A phenylalanine on a strand, followed closely by two arginines, marked one edge of this site on UPF0102 protein EYQ27_14335 from Gemmatimonadota. Beside it lay a helix face mixing small, hydrophobic and charged side chains, then another strand and the C-terminal tail.

Target sequence: MAVSPHHGPHALGRRGEQLAIQYLSAAGWTILAGNYRFGRREVDLVVRRAGLIAFVEVKTRAGDGYGRPEDALTWKKRREIEAVAAEYLVRHPVHEAQIRFDVIAIEVGPDRGVTRLEHIEDAWRPGWR

Starting nanobody (VHH): QLQLVETGGGLVKPGGSLRLSCVVSGFTLSDYLMAWVRQAPGKELEWVSDITPDVGITYYADSVKGRFTISTDNAKNTLYLQMSSLKPEDTAVYYCARIEFRGGRAFVYWGQGTQVTVSS

In silico complex, binder last:
Amino acid sequence: MAVSPHHGPHALGRRGEQLAIQYLSAAGWTILAGNYRFGRREVDLVVRRAGLIAFVEVKTRAGDGYGRPEDALTWKKRREIEAVAAEYLVRHPVHEAQIRFDVIAIEVGPDRGVTRLEHIEDAWRPGWR
Amino acid sequence: QLQLVETGGGLVKPGGSLRLSCVVSGFTLSDYLMAWVRQAPGKELEWVSDITPDVGITYYADSVKGRFTISTDNAKNTLYLQMSSLKPEDTAVYYCARIEFRGGRAFVYWGQGTQVTVSS
């Protein structure tokens, strides 16, 4: 999809991240970090609930296009998120924590109403052996 | 026995260059995310650079981008960090690390570290 500043992927993505934070907070997750970055790599959210830390990528799409928002998450982006997660864990020692990679998929309609919000738990396993 | 052995550290003047080496044994380097992580005196660990050797994707912390280059020689099971334009703030112990995600957990295997000191 071609995107212009006036239709702003920044505005849609920022709204998607705000919706994801609201959802996760209501579901009992603690937000440990938003837009956690290492160099040019970023994961949208790092969250914790009990002994589980999830690294969450938020995918938001407007309109009724073909394909689900989560289908745009490439293997290369997954590897980048895994590397950011490794860096996070080195800097923030978390003993005995379970680690998970999740996606929150959001679709918004023409009136900007949310037509789908799905928390896809354990959306992928790391590609390293 | 899994081993990671760092060498190549030392004392160097600002603006100088060093190449760190990490020779690994007990595993195949190209199968894992490999990283250089450093710790300056009194400071937290800082992730410097990483490489996914099977596809050649590399990343650098903003503090070292343009000055450091990570690479591998998979035939020699060796990870490198070429450092140039060194600054006093690069002074740290540099560790080679192997990162593994298994069974829903993360494991980091460390070498002994090599000291880099950048001083006039």

Every structure and binding outcome here was predicted by computation, and none came from an assay. Residues are numbered sequentially along each chain, not by an antibody scheme.

At the start, the binder's framework residues L45, W47 and W110 gathered around target V90 on the helix. CDR2 faced target F38, R41, W75 and K76, CDR1 reached the tail, and CDR3 spanned the helix and the strand carrying target I99. Each design was made from, and compared with, the best one so far, which I call the reference. All mutations are in the binder.

Design 1, R105G in CDR3, was disfavored by the calculation. The arginine had rested against target Q98, and with glycine the complex could not be modelled reliably. Losing that contact or loosening the loop could have been responsible.

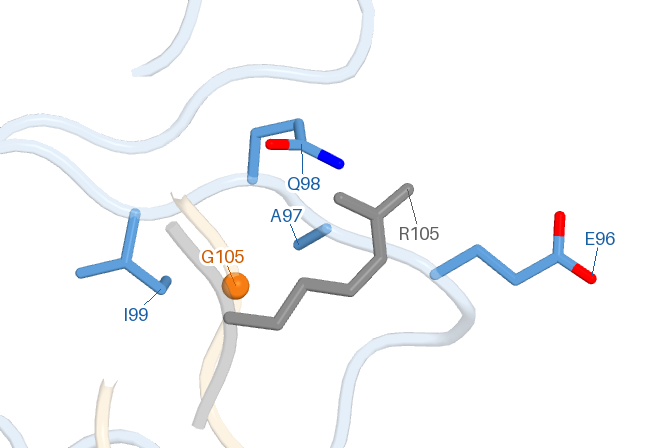
R105G beside target E96, A97, Q98 and I99, with the old side chain in gray, the new one in orange and target residues in blue. Only one of the repeated predictions is pictured each time, with dashes for its possible hydrogen bonds; a bond that most other predictions lack is treated as absent in the text.

With V55L in CDR2, design 2, predicted affinity fell. Valine had touched target W75, while the leucine variant had no dependable binding geometry. The longer side chain may have fitted poorly, and the starting sequence remained the reference.

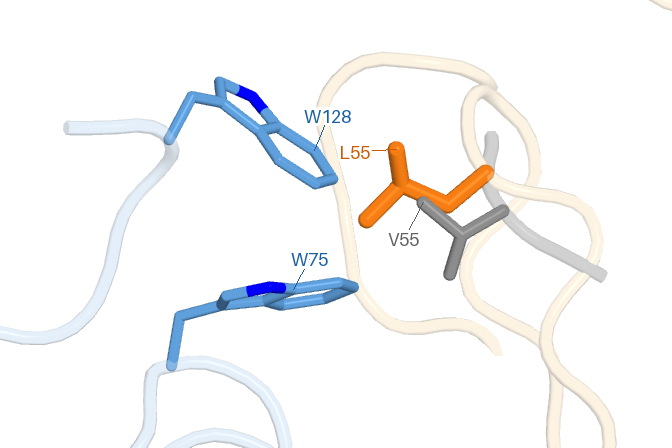
V55L near target W75 and W128.

Design 3 carried I57E, also in CDR2, and was predicted to be helpful. Isoleucine had simply leaned on target K76, whereas glutamate formed a salt bridge with it, probably a better use of a neighboring lysine. Binder Y59 also gained a hydrogen bond to the backbone of target R40, although binder V55 lost touch with target W75. This became the reference.

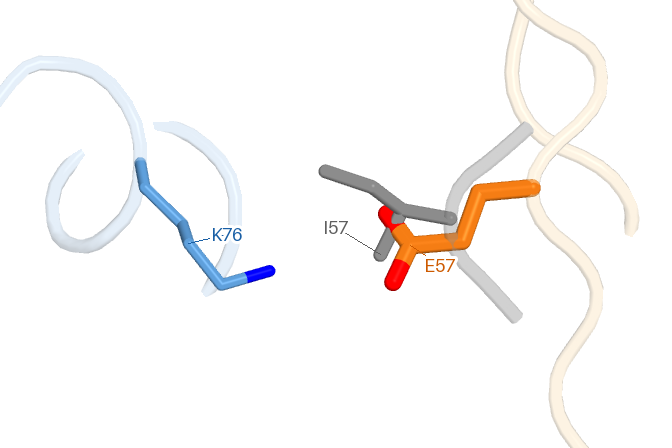
I57E beside target K76.

D31E in CDR1, design 4, left predicted affinity about level and was not kept. Both acids only grazed target R129, so the extra methylene added no useful reach. Elsewhere, binder E44 lost a salt bridge to target R91 and binder Y59 lost its contacts with target F38, at no evident cost.

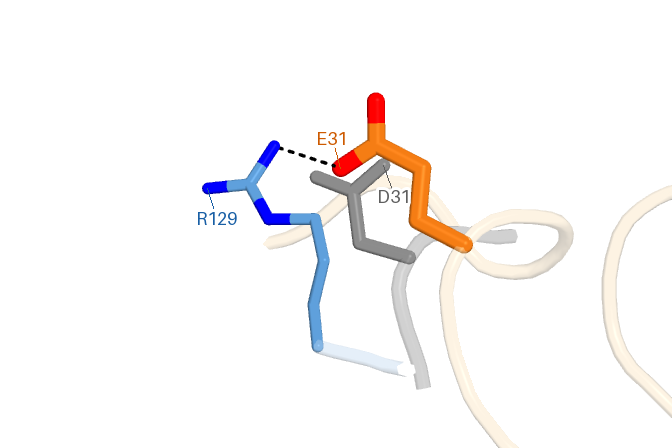
D31E beside target R129.

The calculation strongly disfavored design 5, F101S in CDR3. The binder's phenylalanine had nestled among target E82, A86, I99, P126 and W128, touching helix, strand and tail at once. With serine there was no trustworthy model of the complex, presumably because a small polar group could not fill that largely nonpolar space.

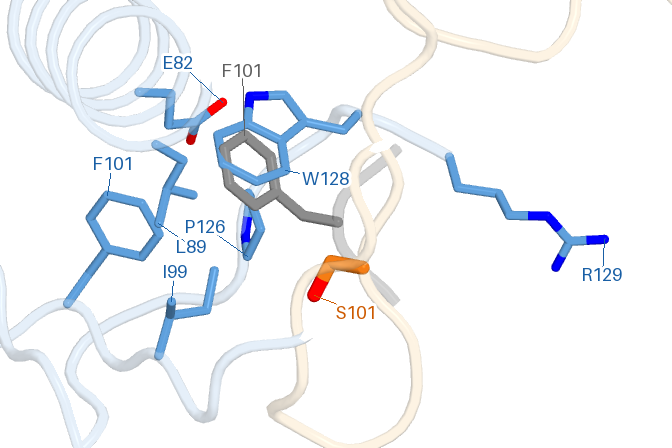
Binder F101S among target E82, L89, I99, F101, P126, W128 and R129.

Design 6 combined Y59W/F101V, and predicted affinity fell steeply. Binder Y59 had lain against target F38 and R41 while hydrogen bonding to the backbone of target F38, G39 and R40. Replacing it together with the CDR3 phenylalanine left the binder's placement uncertain. Design 5 made the missing phenylalanine a likely cause, but the two mutations were not separated.

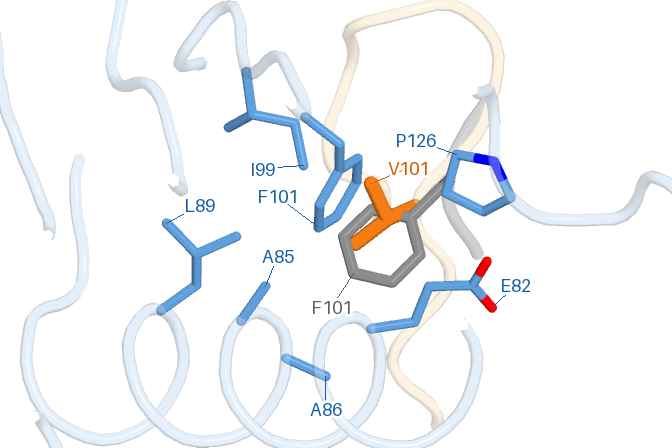
Binder F101V among target E82, A85, A86, L89, I99, F101 and P126.

Y32F/I99L, design 7, was predicted to be harmless but no improvement. In CDR1, tyrosine had skimmed target R129, and phenylalanine found no lasting partner. In CDR3, leucine extended the isoleucine's contact with target A86 to L89 and V90. However, binder D50 lost its salt bridge to target R41, and binder Y59 lost hydrogen bonds to the backbone of target F38 and R40. Gains and losses may have cancelled, and neither mutation was kept.

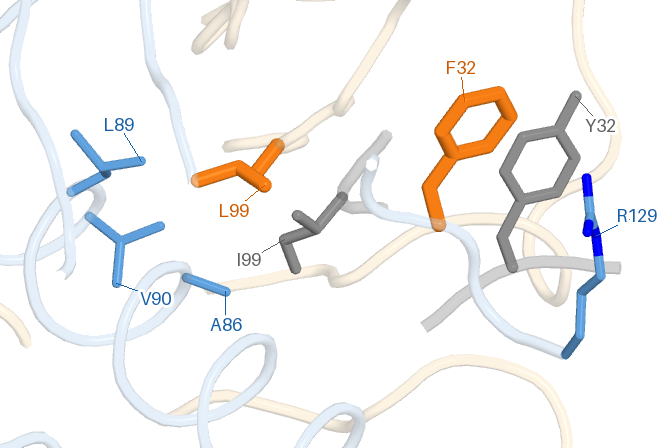
Binder Y32F/I99L with target A86, L89, V90 and R129.

Predicted affinity rose with design 8, Y59E in CDR2. Of the tyrosine's backbone hydrogen bonds, glutamate retained only the one to target R40, but it lay along the whole stretch from target F38 to R41. An acid plausibly suited this arginine-rich turn. Binder E57 gained a backbone hydrogen bond to target R41, while the salt bridge between binder E44 and target R91 was lost. The reference now carried I57E/Y59E.

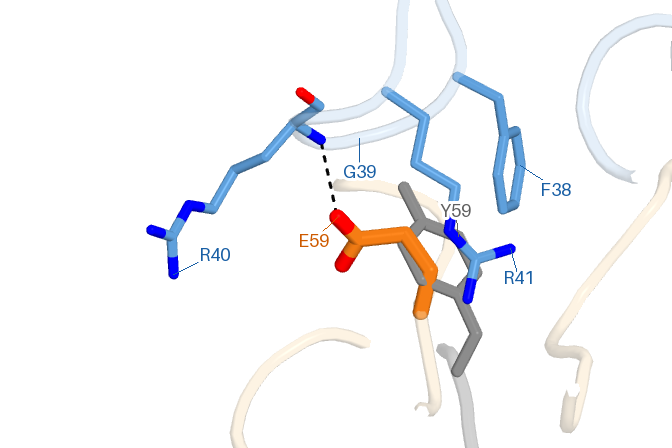
Y59E alongside target F38, G39, R40 and R41.

Design 9, R105K/A106L in CDR3, was favored by the calculation. Lysine, like arginine, only brushed target residues E96 through I99. Alanine had scarcely reached target L89 and I99, whereas leucine settled against target A86 and L89. Binder F101 added contacts with target A85 and L89, and binder V55 regained target W75, though binder I99 left target A86. Fuller hydrophobic coverage of the helix was a reasonable explanation, but neither mutation was tested alone. Both joined the reference.

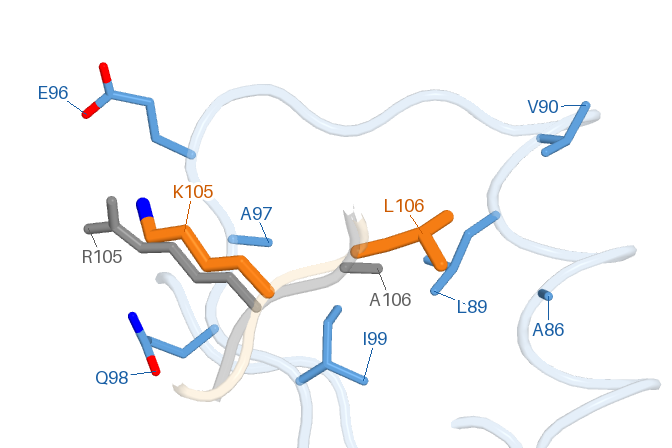
R105K/A106L with target A86, L89, V90 and E96 through I99.

D54E in CDR2, design 10, made little difference to the prediction and was set aside. Aspartate had formed a salt bridge with target R129, and glutamate made no consistent contact. That suggested this pairing with the target's terminal residue contributed little.

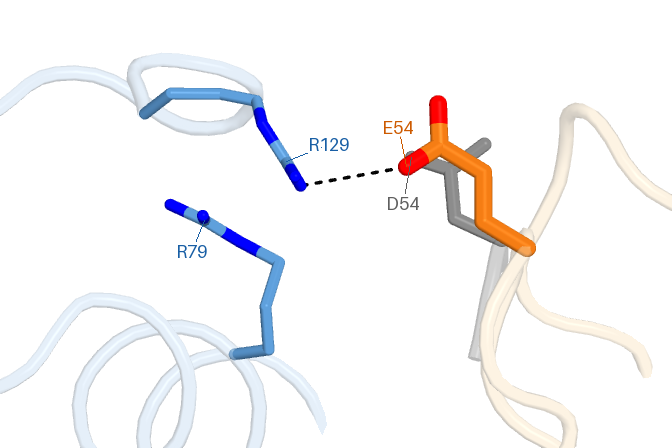
D54E near target R79 and R129.

Design 11, F101L, was predicted to be very harmful. Leucine still reached target E82, F101 and P126, but gave up the ring's contacts with target A85, A86, L89 and I99. Hydrophobicity alone was apparently insufficient, and the pocket seemed to need the breadth of a phenyl ring.

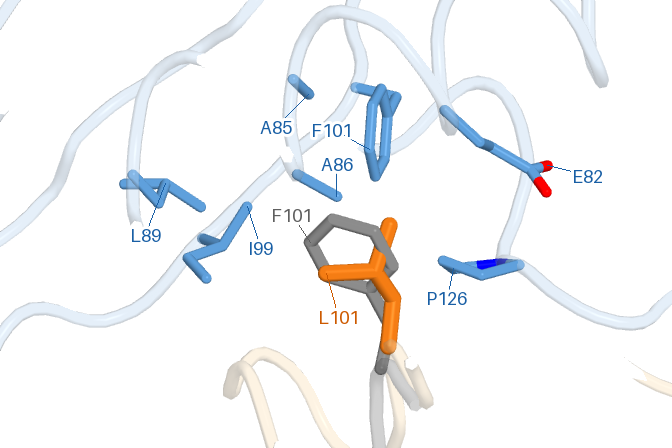
Binder F101L among target E82, A85, A86, L89, I99, F101 and P126.

L106V lowered predicted affinity in design 12. The shorter valine held on to target L89 but not A86, which binder I99 touched instead. Binder F101 also lost target A85 and L89, hinting that leucine's particular shape had helped seat the nearby ring.

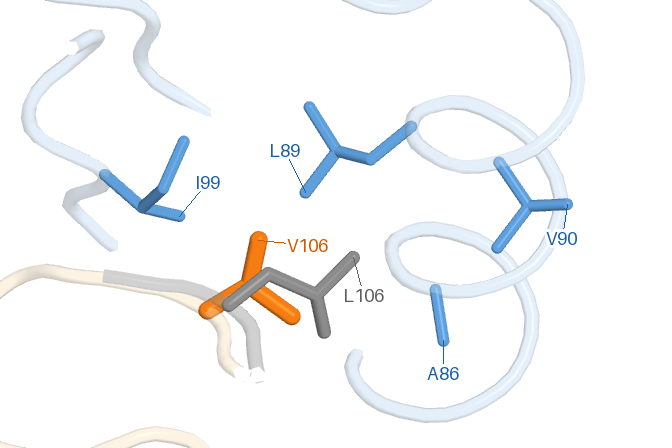
L106V with target A86, L89, V90 and I99.

The calculation was indifferent to design 13, L33I in CDR1. Isoleucine kept leucine's contact with target A83 and added target E82, while binder I99 regained target A86. These extra contacts brought no predicted benefit, so the reference kept leucine.

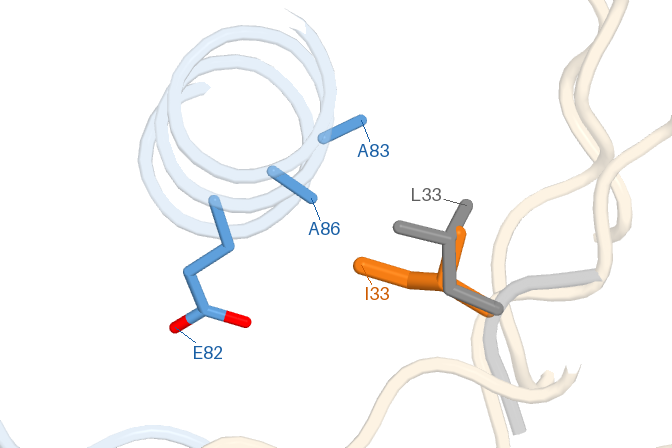
L33I beside target E82, A83 and A86.

Design 14 paired D50Y/E57S in CDR2, and predicted affinity held steady. Binder position 50 traded its salt bridge with target R41 for tyrosine contacts with target F38 and A83. In the reference, binder E57 made a backbone hydrogen bond to target R41 but sat near the similarly charged target E80; serine hydrogen bonded to that acid instead. Binder E59 picked up a salt bridge with target R41, perhaps compensating for the missing aspartate. The pair was not carried forward.

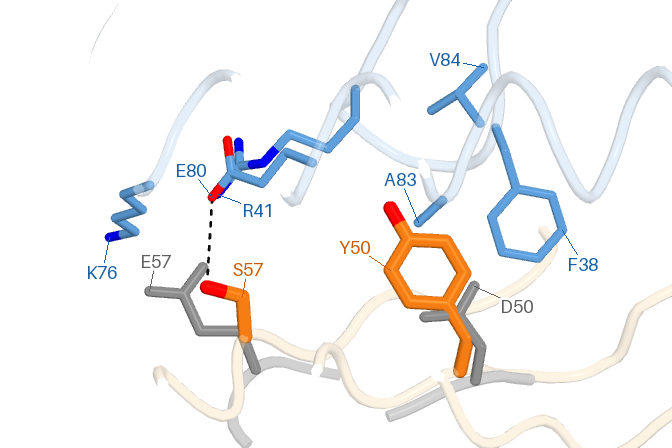
D50Y/E57S with target F38, R41, K76, E80, A83 and V84.

For design 15, D54Y/F101S, predicted affinity dropped sharply. The mutations removed the salt bridge to target R129 and the ring lodged between helix, strand and tail, and no reliable complex emerged. Since F101S alone had been very harmful in an earlier prediction, it probably sufficed here, leaving the tyrosine's effect unknown.

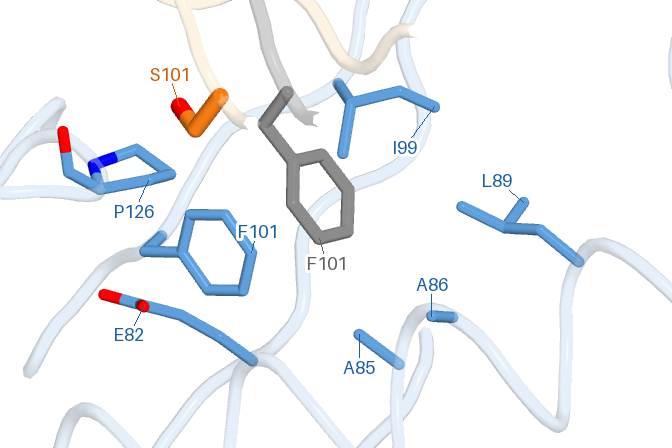
Binder F101S laid onto the earlier design's pose, with target E82, A85, A86, L89, I99, F101 and P126.

F101H, design 16, was heavily disfavored by the calculation. Phenylalanine had contacted mostly nonpolar residues, including target A85, A86, L89 and I99, and the histidine variant could not be placed with any certainty. Its ring was likely too small or too polar for those surroundings.

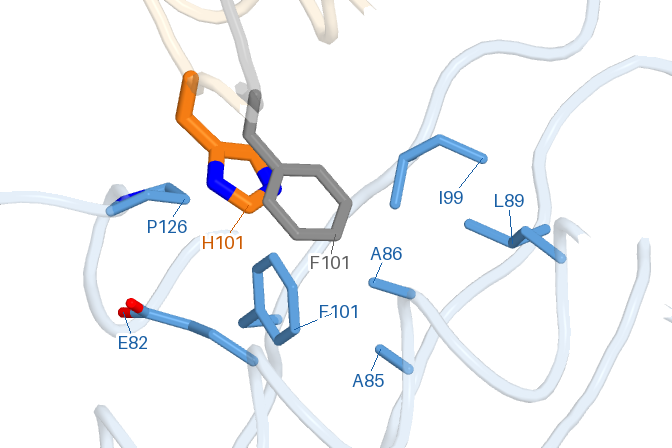
Binder F101H laid onto the earlier design's pose, with target E82, A85, A86, L89, I99, F101 and P126.

Design 17 introduced G104M in CDR3 and was predicted to be harmless, without a gain. The main-chain hydrogen bond to target I99 survived, and methionine added contacts along target Q98, I99 and R100. The backbone pairing seemed to matter more than the side chain, and glycine stayed.

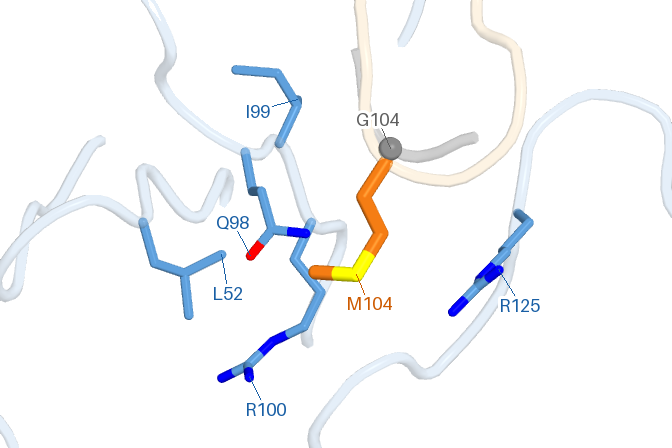
G104M with target L52, Q98, I99, R100 and R125.

With L106I, design 18, predicted affinity fell a long way. Isoleucine touched target A86 and L89 just as leucine had, and binder I99 regained target A86, so the contacts did not explain the result. Valine and isoleucine both branch at the beta carbon, which may have suited this loop poorly.

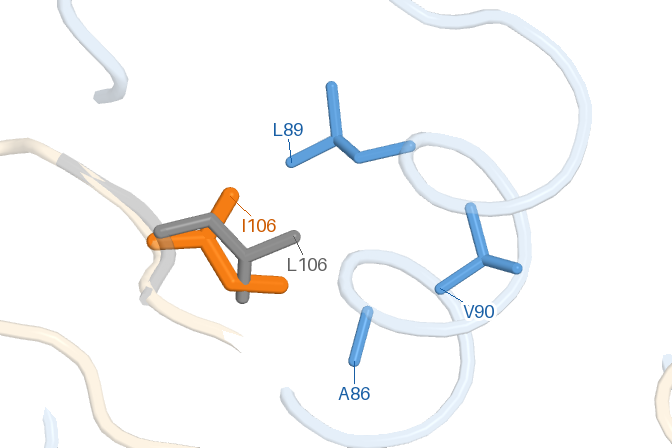
L106I beside target A86, L89 and V90.

The best design overall was design 9, carrying I57E/Y59E/R105K/A106L. The calculation favored it far above the start and modelled its interface with confidence, including a salt bridge between binder E59 and target R40.

Final sequence: QLQLVETGGGLVKPGGSLRLSCVVSGFTLSDYLMAWVRQAPGKELEWVSDITPDVGETEYADSVKGRFTISTDNAKNTLYLQMSSLKPEDTAVYYCARIEFRGGKLFVYWGQGTQVTVSS

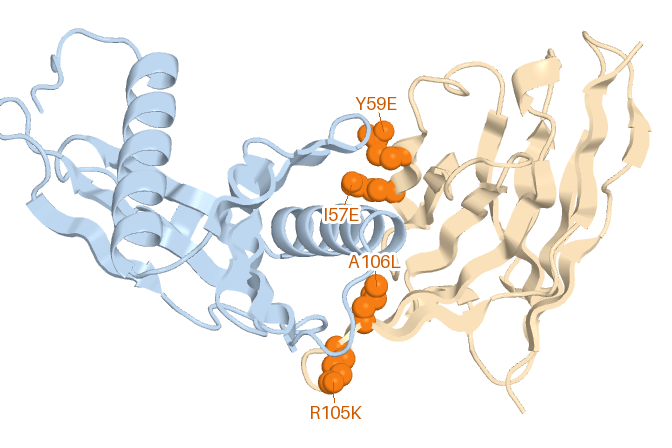
The whole final complex, with the target in pale blue, the binder in pale orange and the side chains that differ from the start as orange spheres.

Taken together, the predictions favored a hydrophobic CDR3 anchor beside an acidic CDR2. The anchor was binder F101, wedged between the target's helix, strand and tail, with binder L106 covering target A86 and L89. Binder W47 and W110 also lay against the helix, and binder position 104 paired its backbone with target I99 as either glycine or methionine. In CDR2, glutamate was favored over tyrosine at 59, facing target R40 and R41. It was also favored over isoleucine at 57, although serine did about as well there when paired with D50Y.

The changes to avoid, by these predictions, were above all replacing binder F101 with anything smaller or more polar, and putting a beta-branched residue at binder position 106. R105G and V55L were also disfavored. Conservative swaps at binder positions 31, 33 and 54 were tolerated but offered nothing, and added contacts alone did not reliably raise predicted affinity.